Designing a minibinder against the molybdopterin synthase catalytic subunit

This site on the bacterial molybdopterin synthase catalytic subunit poses a mixed chemical problem. Leucines, prolines and aromatic rings lie among lysines, arginines and a glutamate, spread over helices, strands and loops. A binder has to cover the nonpolar surface without burying charged or hydrogen-bonding groups that have no partner.

Target sequence: MDQVLVEIREGAIVRSQVLDCCGDPAHGAQAYFFGAVRDRNEGKFVRGVEYECYETLARKTLELIAKEAVANWGPIKVFVCHAKGYLQIGDVSVAIAVSSPHRAEAFEACRYVIEEIKKRAPIWKQEHYEDGKSEWIKGHTLCSHTRAIPWHHFVGRKIQPDGCGQNHA

Starting design, a helical minibinder of 80 residues: DILKKMIAKRLSRIRISGSHEDAAEELMEILRKSKSKKQLKKRFEKFYKKIMKQVPEEQKEEAEEILNTFFQWLWLLFDQ

Computed backbone of the complex, before any changes:
């Protein structure tokens, strides 16, 4: 059985379809992450978001990140999907499913995958504000965790010899 | 084009002496002109050192993360 599956999909991700993308009789834990389009960004109301990506590179990046999770927390199964195109408020833009023998690995791998996608994936979003169009702006409003959030539960993280061997020690 | 824009946008999060667009173009030239992964790595290391010299001390960690991501992108694309 393949331990990693990645997809880029046009339009919103259907949550129920993600629930079928992981699981194993030996896996007692499943963890899911769904990133949804919010109705605001940096104090402004948003009516929708458009995602663009360099699809070939995005697929390779998602696969690399998922394989890193397998190497660090395996044996696990990892599914990653990112949307492209126009999404409305509440639509799911990114979905991650992890199944593992026990709960710690499921949570840790799931968290690793979403954080690395945010750092490394060549996926661009542009918020469409209610007062007019706007360009993609700093992701700090979406990802302030890199400043103050301690990584105390990322014990024993292992970095594969990938193209980004300096990301985490 | 889209990759260059993505590179320039991420670079804008850190302060450098020159134009972010010019730096992004320099990375695109490294990808286009390198004839092997070894040459790609060597040229990228020169670019990395040049950019890191321009970055304020308080932004060095962020710059390293951004530049490492760019290396990953170029590396993955070069295999194609």
């Amino acid at each position: 059985m393949d331990q990693v599956l990645v997809e880029i999909r046009e339009g919103a991700i259907v949550r129920s379809q993600v629930l079928d993308c992981c699981g194993d009789p030996a896996h007692g834990a499943q963890a899911y992450f769904f990133g949804a389009v919010r109705d605001r960004n940096e104090g402004k109301f948003v009516r929708g978001v458009e995602y663009e990506c360099y699809e070939t590179l995005a697929r390779k990046t998602l696969e690399l990140i998922a394989k890193e999770a397998v190497a660090n927390w395996g044996p696990i199964k990892v599914f990653v999907c990112h949307a492209k195109g126009y999404l409305q408020i509440g639509d799911v833009s990114v979905a991650i499913a992890v199944s593992s023998p026990h709960r710690a690995e499921a949570f840790e791998a799931c968290r690793y995958v979403i954080e690395e996608i945010k750092k490394r994936a060549p996926i661009w979003k542009q918020e469409h504000y209610e007062d007019g169009k706007s360009e993609w702006i700093k992701g700090h409003t979406l990802c302030s965790h890199t400043r103050a959030i301690p990584w105390h539960h990322f014990v024993g993280r292992k970095i594969q010899p990938d193209g980004c061997g300096q990301n985490h020690a | 084009d889209i990759l260059k824009k993505m590179i320039a946008k991420r670079l804008s999060r850190i302060r450098i002496s020159g134009s972010h667009e010019d730096a992004a173009e320099e990375l695109m030239e490294i990808l286009r002109k390198s004839k092997s992964k070894k040459q790609l790595k060597k040229r990228f290391e020169k670019f990395y050192k040049k950019i890191m010299k321009q970055v304020p001390e308080e932004q060095k960690e962020e710059a390293e993360e951004i530049l490492n991501t760019f290396f990953q992108w170029l590396w993955l694309l070069f295999d194609q």

The starting design meets the target through helices 1 and 4. Every structure and binding effect described here is predicted by computation, not measured. Replacements are always in the binder, and each trial is made on the current lead, initially the starting design.

Trial 1. Arg10Leu and Trp73Val replace two residues that hydrogen-bond to the target backbone: Arg10 at Lys119 and Ala121, and Trp73 at Arg120. Trp73 also lies against target Leu57 and Pro122. Predicted binding is far weaker. The variant cannot be placed reliably, so its contacts are unknown. Neither new side chain can donate a hydrogen bond and valine covers much less surface, either of which could contribute.

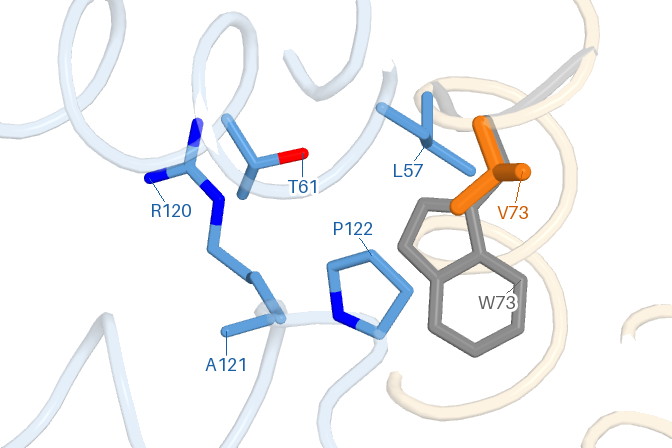
Trp73Val, overlaid on the earlier pose near target Leu57, Arg120 and Pro122, with the old side chain gray, the new one orange and target residues blue. Dashes in these pictures mark polar contacts in a single prediction; the discussion ignores those that don't recur across predictions.

Trial 2. Glu65His and Leu76Tyr alter helix 4, where Glu65 forms a salt bridge with target Lys119 and Leu76 rests on target Leu57 and Lys60. The variant underperforms badly in silico. Both new residues keep those neighbors, but the salt bridge is gone, the binder shifts, and its Gln72 stops packing against target Arg120. The lost charge or the bulkier ring may be responsible.

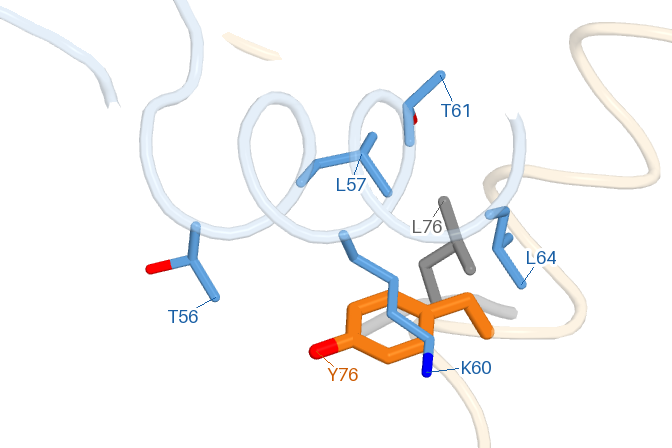
Leu76Tyr beside target Leu57, Lys60 and Leu64.

Trial 3. Glu62His changes a residue that only grazes target His140. Gln72Leu changes one that lies against target Leu64 and Arg120 and hydrogen-bonds to the arginine. The predicted effect is strongly negative. His62 has no lasting contact, Leu72 meets target Phe154 instead of the former partners, and binder Leu76 reaches target Leu64. Losing the polar link to target Arg120 is a plausible cause, though it is not tested alone.

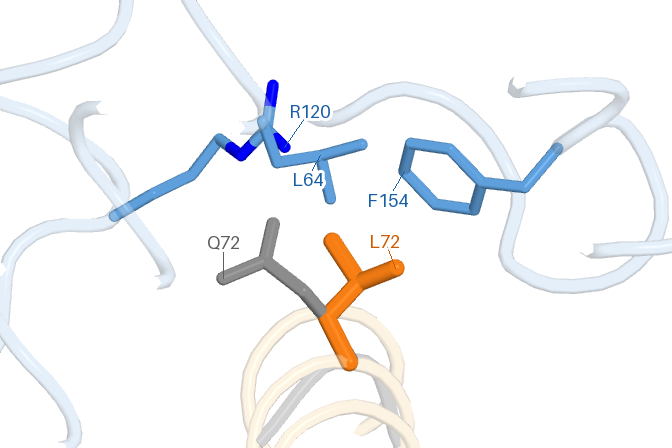
Gln72Leu, with the old binder overlaid on the new pose, near target Leu64, Arg120 and Phe154.

Trial 4. Glu65Tyr and Gln72Val replace the partners of target Lys119 and Arg120, respectively. The variant is a much poorer predicted binder. In a shifted pose, Tyr65 touches target Lys119 and Ala148 and hydrogen-bonds to the lysine's backbone, Val72 hardly reaches target Leu64, and binder Trp75 meets target Val155. These contacts apparently cannot make up for the polar links to two basic side chains.

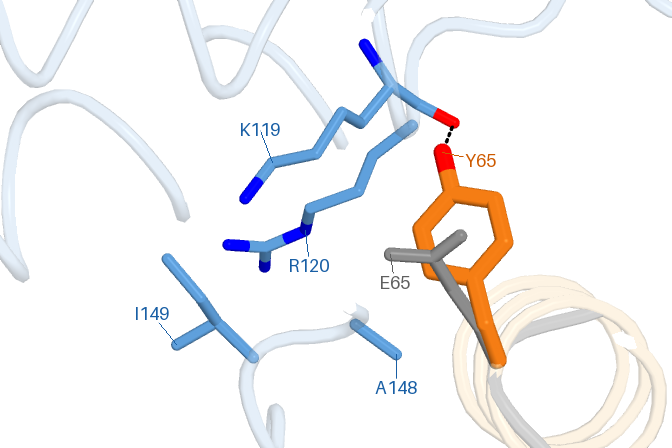
Glu65Tyr, with the old binder overlaid on the new pose, near target Lys119, Arg120 and Ala148.

Trial 5. Lys5Leu, in helix 1, is paired with Leu76Tyr. Lys5 lies along target Trp124, and Leu76 against target Leu57 and Lys60. The pair is predicted to diminish binding sharply. Leu5 only brushes the tryptophan. Tyr76 keeps the leucine's neighbors, but as in trial 2 the pose moves and binder Gln72 loses its packing on target Arg120. The repetition suggests that a ring at 76 displaces helix 4.

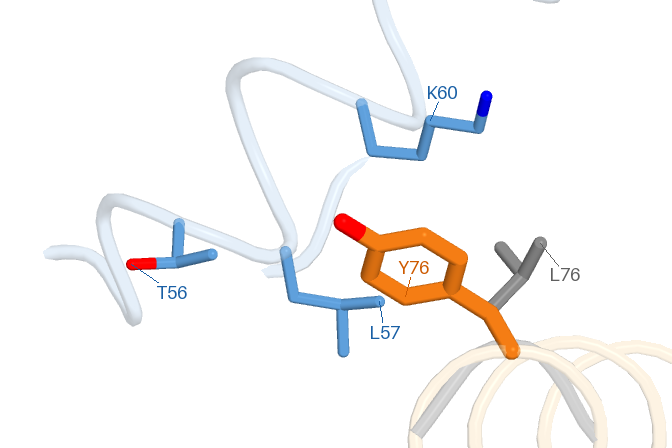
Leu76Tyr, with the old binder overlaid on the new pose, near target Thr56, Leu57 and Lys60.

Trial 6. Met6Phe changes the residue sitting on target Pro122, Ile123 and Trp124, while Lys41Glu changes a helix 3 residue with no stable target contact. The variant outperforms the current lead in silico and takes its place. Phe6 keeps all three contacts and adds target Cys53, and binder Lys5 gains a salt bridge to target Glu52. A rigid ring probably fills this nonpolar patch more fully. Glu41 stays off the interface, although an indirect contribution cannot be excluded.

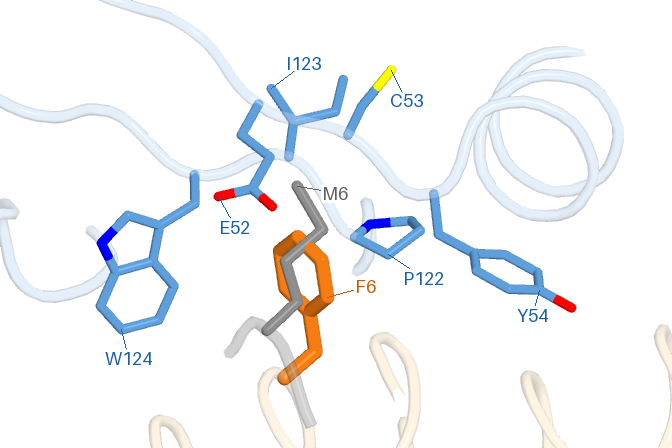
Met6Phe among target Cys53, Pro122, Ile123 and Trp124.

Trial 7. Gln72Arg and Leu76Trp enlarge two residues of helix 4. Gln72 hydrogen-bonds to target Thr61 and Arg120 and touches target Leu64, while Leu76 rests on target Leu57 and Lys60. Predicted binding is weaker. Arg72 forms a salt bridge with target Glu68 but brings its positive charge close to target Arg120. Trp76 adds target Thr56, and the pose shifts. Repulsion and excess bulk are both reasonable explanations.

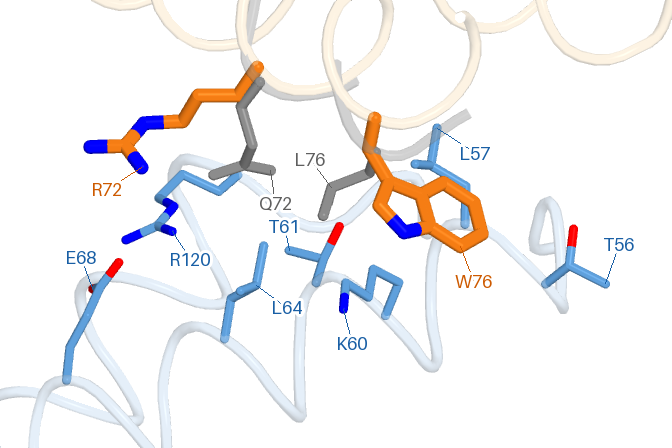
Leu76Trp and Gln72Arg near target Thr56, Leu57, Lys60, Glu68 and Arg120.

Trial 8. Ile2Thr shrinks a residue touching target Tyr54, and Glu65Arg reverses the charge paired with target Lys119. The predicted effect is negative. Neither new residue keeps a stable hold on the target. Threonine offers the tyrosine less nonpolar surface and arginine cannot form a salt bridge with lysine, so both may carry a cost.

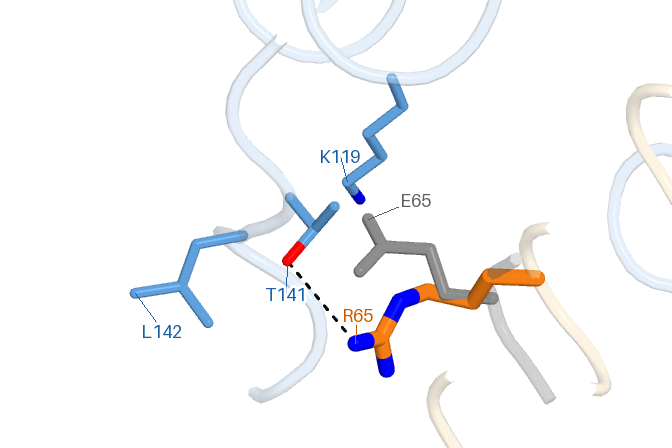
Glu65Arg near target Lys119, Thr141 and Leu142.

Trial 9. Asn68Met and Phe71Ile face a target loop. Asn68 touches target Pro150 and Trp151 and hydrogen-bonds to the tryptophan's backbone, while Phe71 lies against target Trp151 and Phe154. This is a far poorer predicted binder than the current lead. Met68 keeps the packing without the hydrogen bond, and Ile71 only skims target Trp151 and Val155. The loop seems to favor a polar partner, an aromatic one, or both.

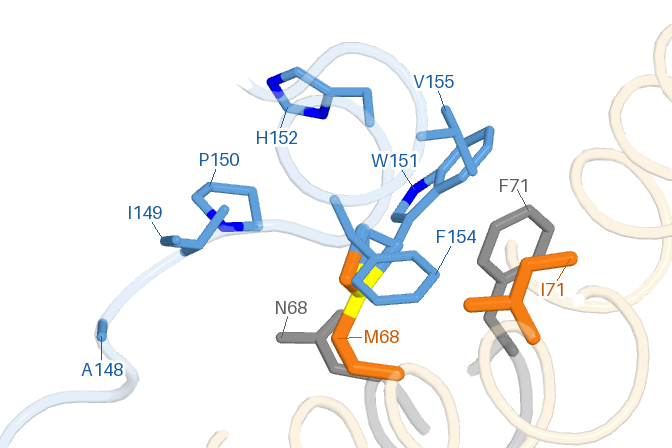
Asn68Met and Phe71Ile near target Pro150, Trp151, Phe154 and Val155.

Trial 10. Leu3Met changes a residue in light contact with target Tyr54 and Leu57, and Tyr48Phe removes the hydroxyl from a helix 3 residue touching target Trp151. The variant underperforms in silico. Met3 settles against both of its neighbors, but Phe48 loses contact with the target, and binder Glu65 no longer packs against target Lys119. These losses may outweigh the closer fit at position 3.

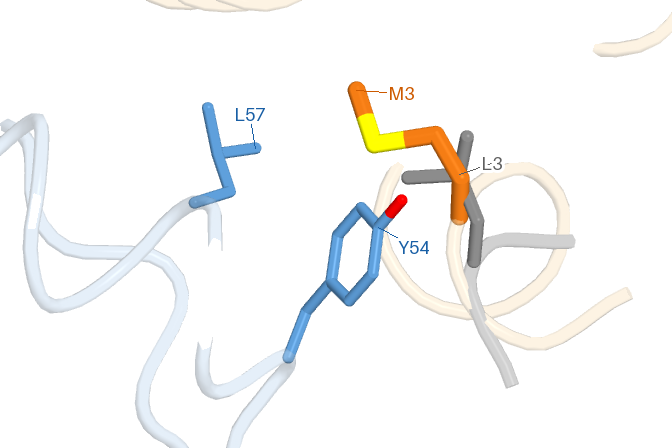
Leu3Met beside target Tyr54 and Leu57.

Trial 11. Lys9Arg changes a residue lying on target Trp124, and Gln80Pro changes the terminal residue, which has no persistent target contact in the current lead. Predicted binding is essentially unchanged, and neither replacement is kept. Arg9 stays on the tryptophan and adds a salt bridge to target Glu52, while Pro80 remains free of the target. The new charge pair may be worth little because water competes for it.

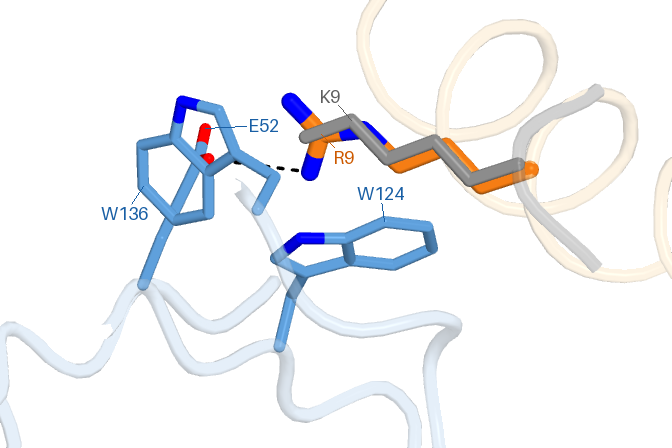
Lys9Arg near target Glu52, Trp124 and Trp136.

Trial 12. Phe44Met and Phe71Leu remove two aromatic rings. Phe44, in helix 3, has no stable target contact, whereas Phe71 touches target Trp151 and Phe154. Together they are predicted to diminish binding. Met44 stays off the interface, Leu71 keeps only the tryptophan, and binder Lys5 loses its salt bridge to target Glu52. As in trial 9, an aliphatic residue at 71 seems to cover the target's rings less well.

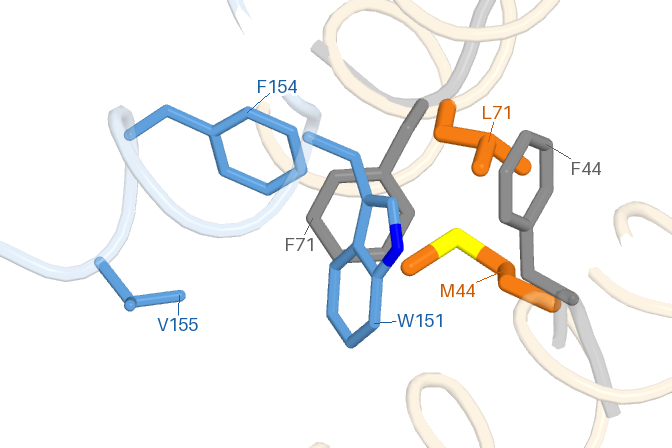
Phe71Leu and Phe44Met, shown with target Trp151, Phe154 and Val155.

Trial 13. Gln39Glu and Gln72Glu turn two amides into acids. Gln39, in helix 3, is off the interface, while Gln72 hydrogen-bonds to target Thr61 and Arg120. Predicted binding is weaker. Glu72 forms a salt bridge with target Arg120 and touches target Leu64 and Phe154, but the bond to the threonine disappears, as does the packing of binder Glu65 on target Lys119. A neutral amide, able to both donate and accept hydrogen bonds, may suit this spot better than a charge.

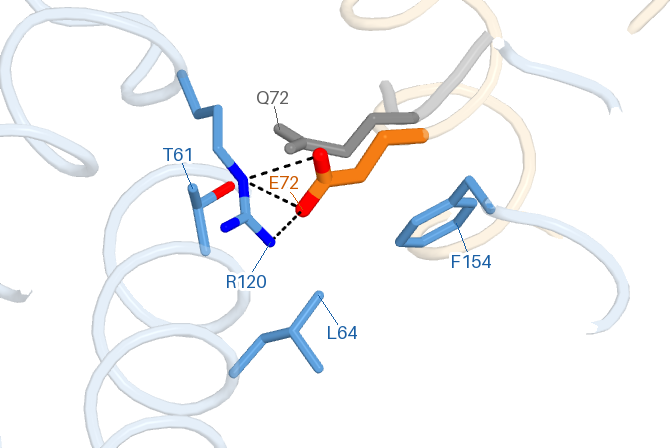
Gln72Glu among target Thr61, Leu64, Arg120 and Phe154.

Trial 14. Leu3Gln replaces a light contact with target Tyr54 and Leu57, and Glu65Tyr replaces the acid paired with target Lys119. The predicted effect is large and negative. Gln3 touches target Tyr54, Tyr65 lies against target Lys119 and Ala148, and binder Phe6 loses target Ile123 while gaining target Glu52. Every variant at 65 has lacked the salt bridge and fared worse, which suggests that the acid matters, though each carried a second replacement.

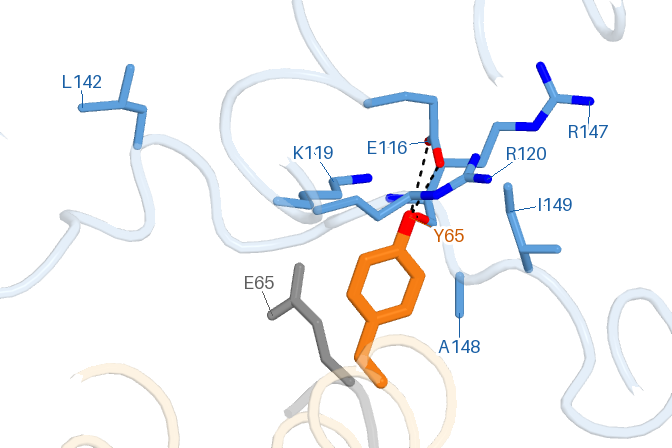
Glu65Tyr near target Lys119, Arg147 and Ala148.

Trial 15. Lys9Arg is combined with Thr69Val. Lys9 rests on target Trp124, and Thr69 on target Arg120. Predicted binding is stronger, and the variant becomes the current lead. Both new residues keep the same partners, so the contacts do not explain the gain. Valine may suit the arginine's hydrocarbon stem or sit better in a helix than threonine. The neutral result of trial 11 also points toward Thr69Val, but does not isolate it.

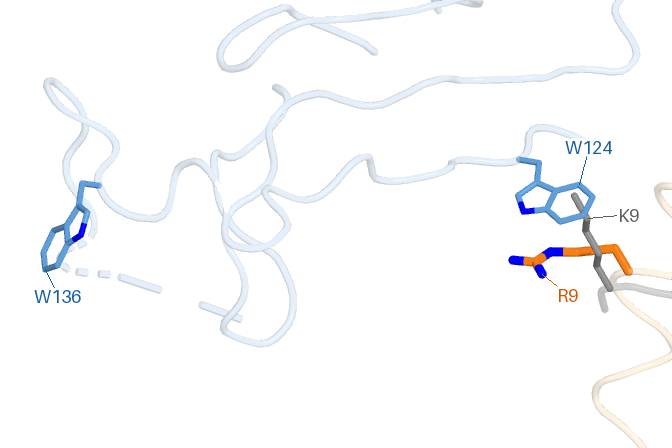
Lys9Arg near target Trp124 and Trp136.

Trial 16. Arg10Met changes the residue hydrogen-bonded to the target backbone at Lys119 and Ala121, and Gln72Glu changes the one bonded to target Arg120. The variant underperforms in silico. Glu72 again forms a salt bridge with that arginine, while Met10 trades the backbone bonds for contact with target Trp124. Binder Arg9 leaves that tryptophan and binder Phe6 loses target Ile123, despite some new contacts elsewhere. Together with trial 1, this suggests that nonpolar packing cannot substitute for the hydrogen bonds of Arg10.

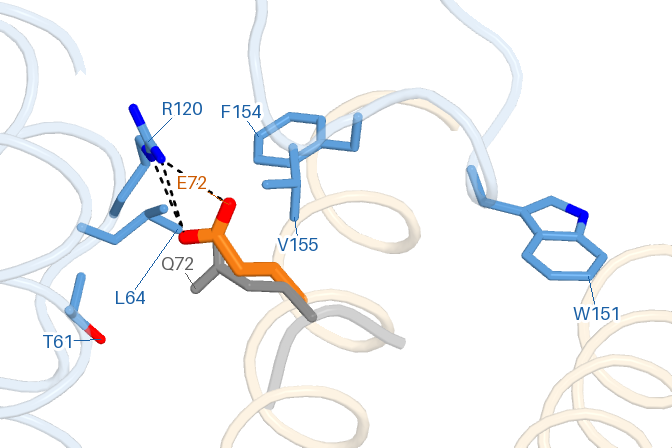
Gln72Glu near target Thr61, Leu64, Arg120 and Phe154.

The best design is the one from trial 15. It carries Met6Phe, Lys9Arg, Lys41Glu and Thr69Val, has a confidently modelled interface, and is a far better predicted binder than the starting design.

Final sequence: DILKKFIARRLSRIRISGSHEDAAEELMEILRKSKSKKQLEKRFEKFYKKIMKQVPEEQKEEAEEILNVFFQWLWLLFDQ

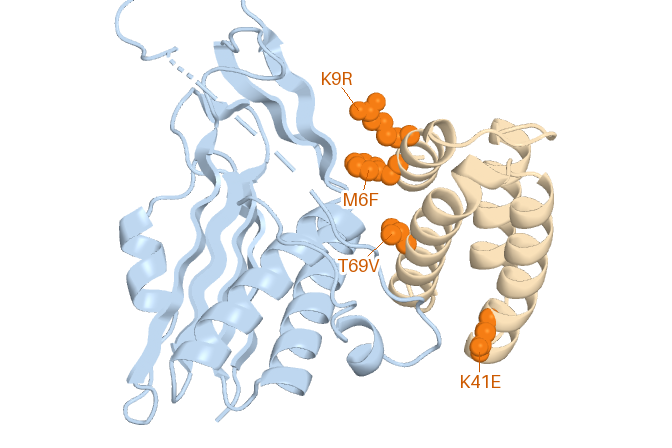
The final complex, with the target pale blue, the binder pale orange and the side chains that differ from the start as orange spheres.

Since replacements came in pairs, the preferences at single positions are inferences. On helix 1, the predictions favor phenylalanine at 6 to fill the patch around target Cys53, Pro122, Ile123 and Trp124, and arginine at 10 to hydrogen-bond to the target backbone. Long basic side chains at 5 and 9 flank target Trp124, and nonpolar ones at 2 and 3 cover target Tyr54.

On helix 4, they favor valine at 69, glutamine at 72 and tryptophan at 73 around target Arg120, with leucines at 76 and 77 against target Leu57. Asparagine at 68 and phenylalanine at 71 suit the loop bearing target Pro150 and Trp151. Glutamate at 65 appears worth keeping, although its salt bridge is not evident in the final model, where binder Glu61 pairs with target Arg147.

The predictions argue against bulky rings at 76, aliphatic residues at 71, charged or nonpolar substitutes for the amide at 72, and giving up the binder's hydrogen bonds to the target backbone for nonpolar contact.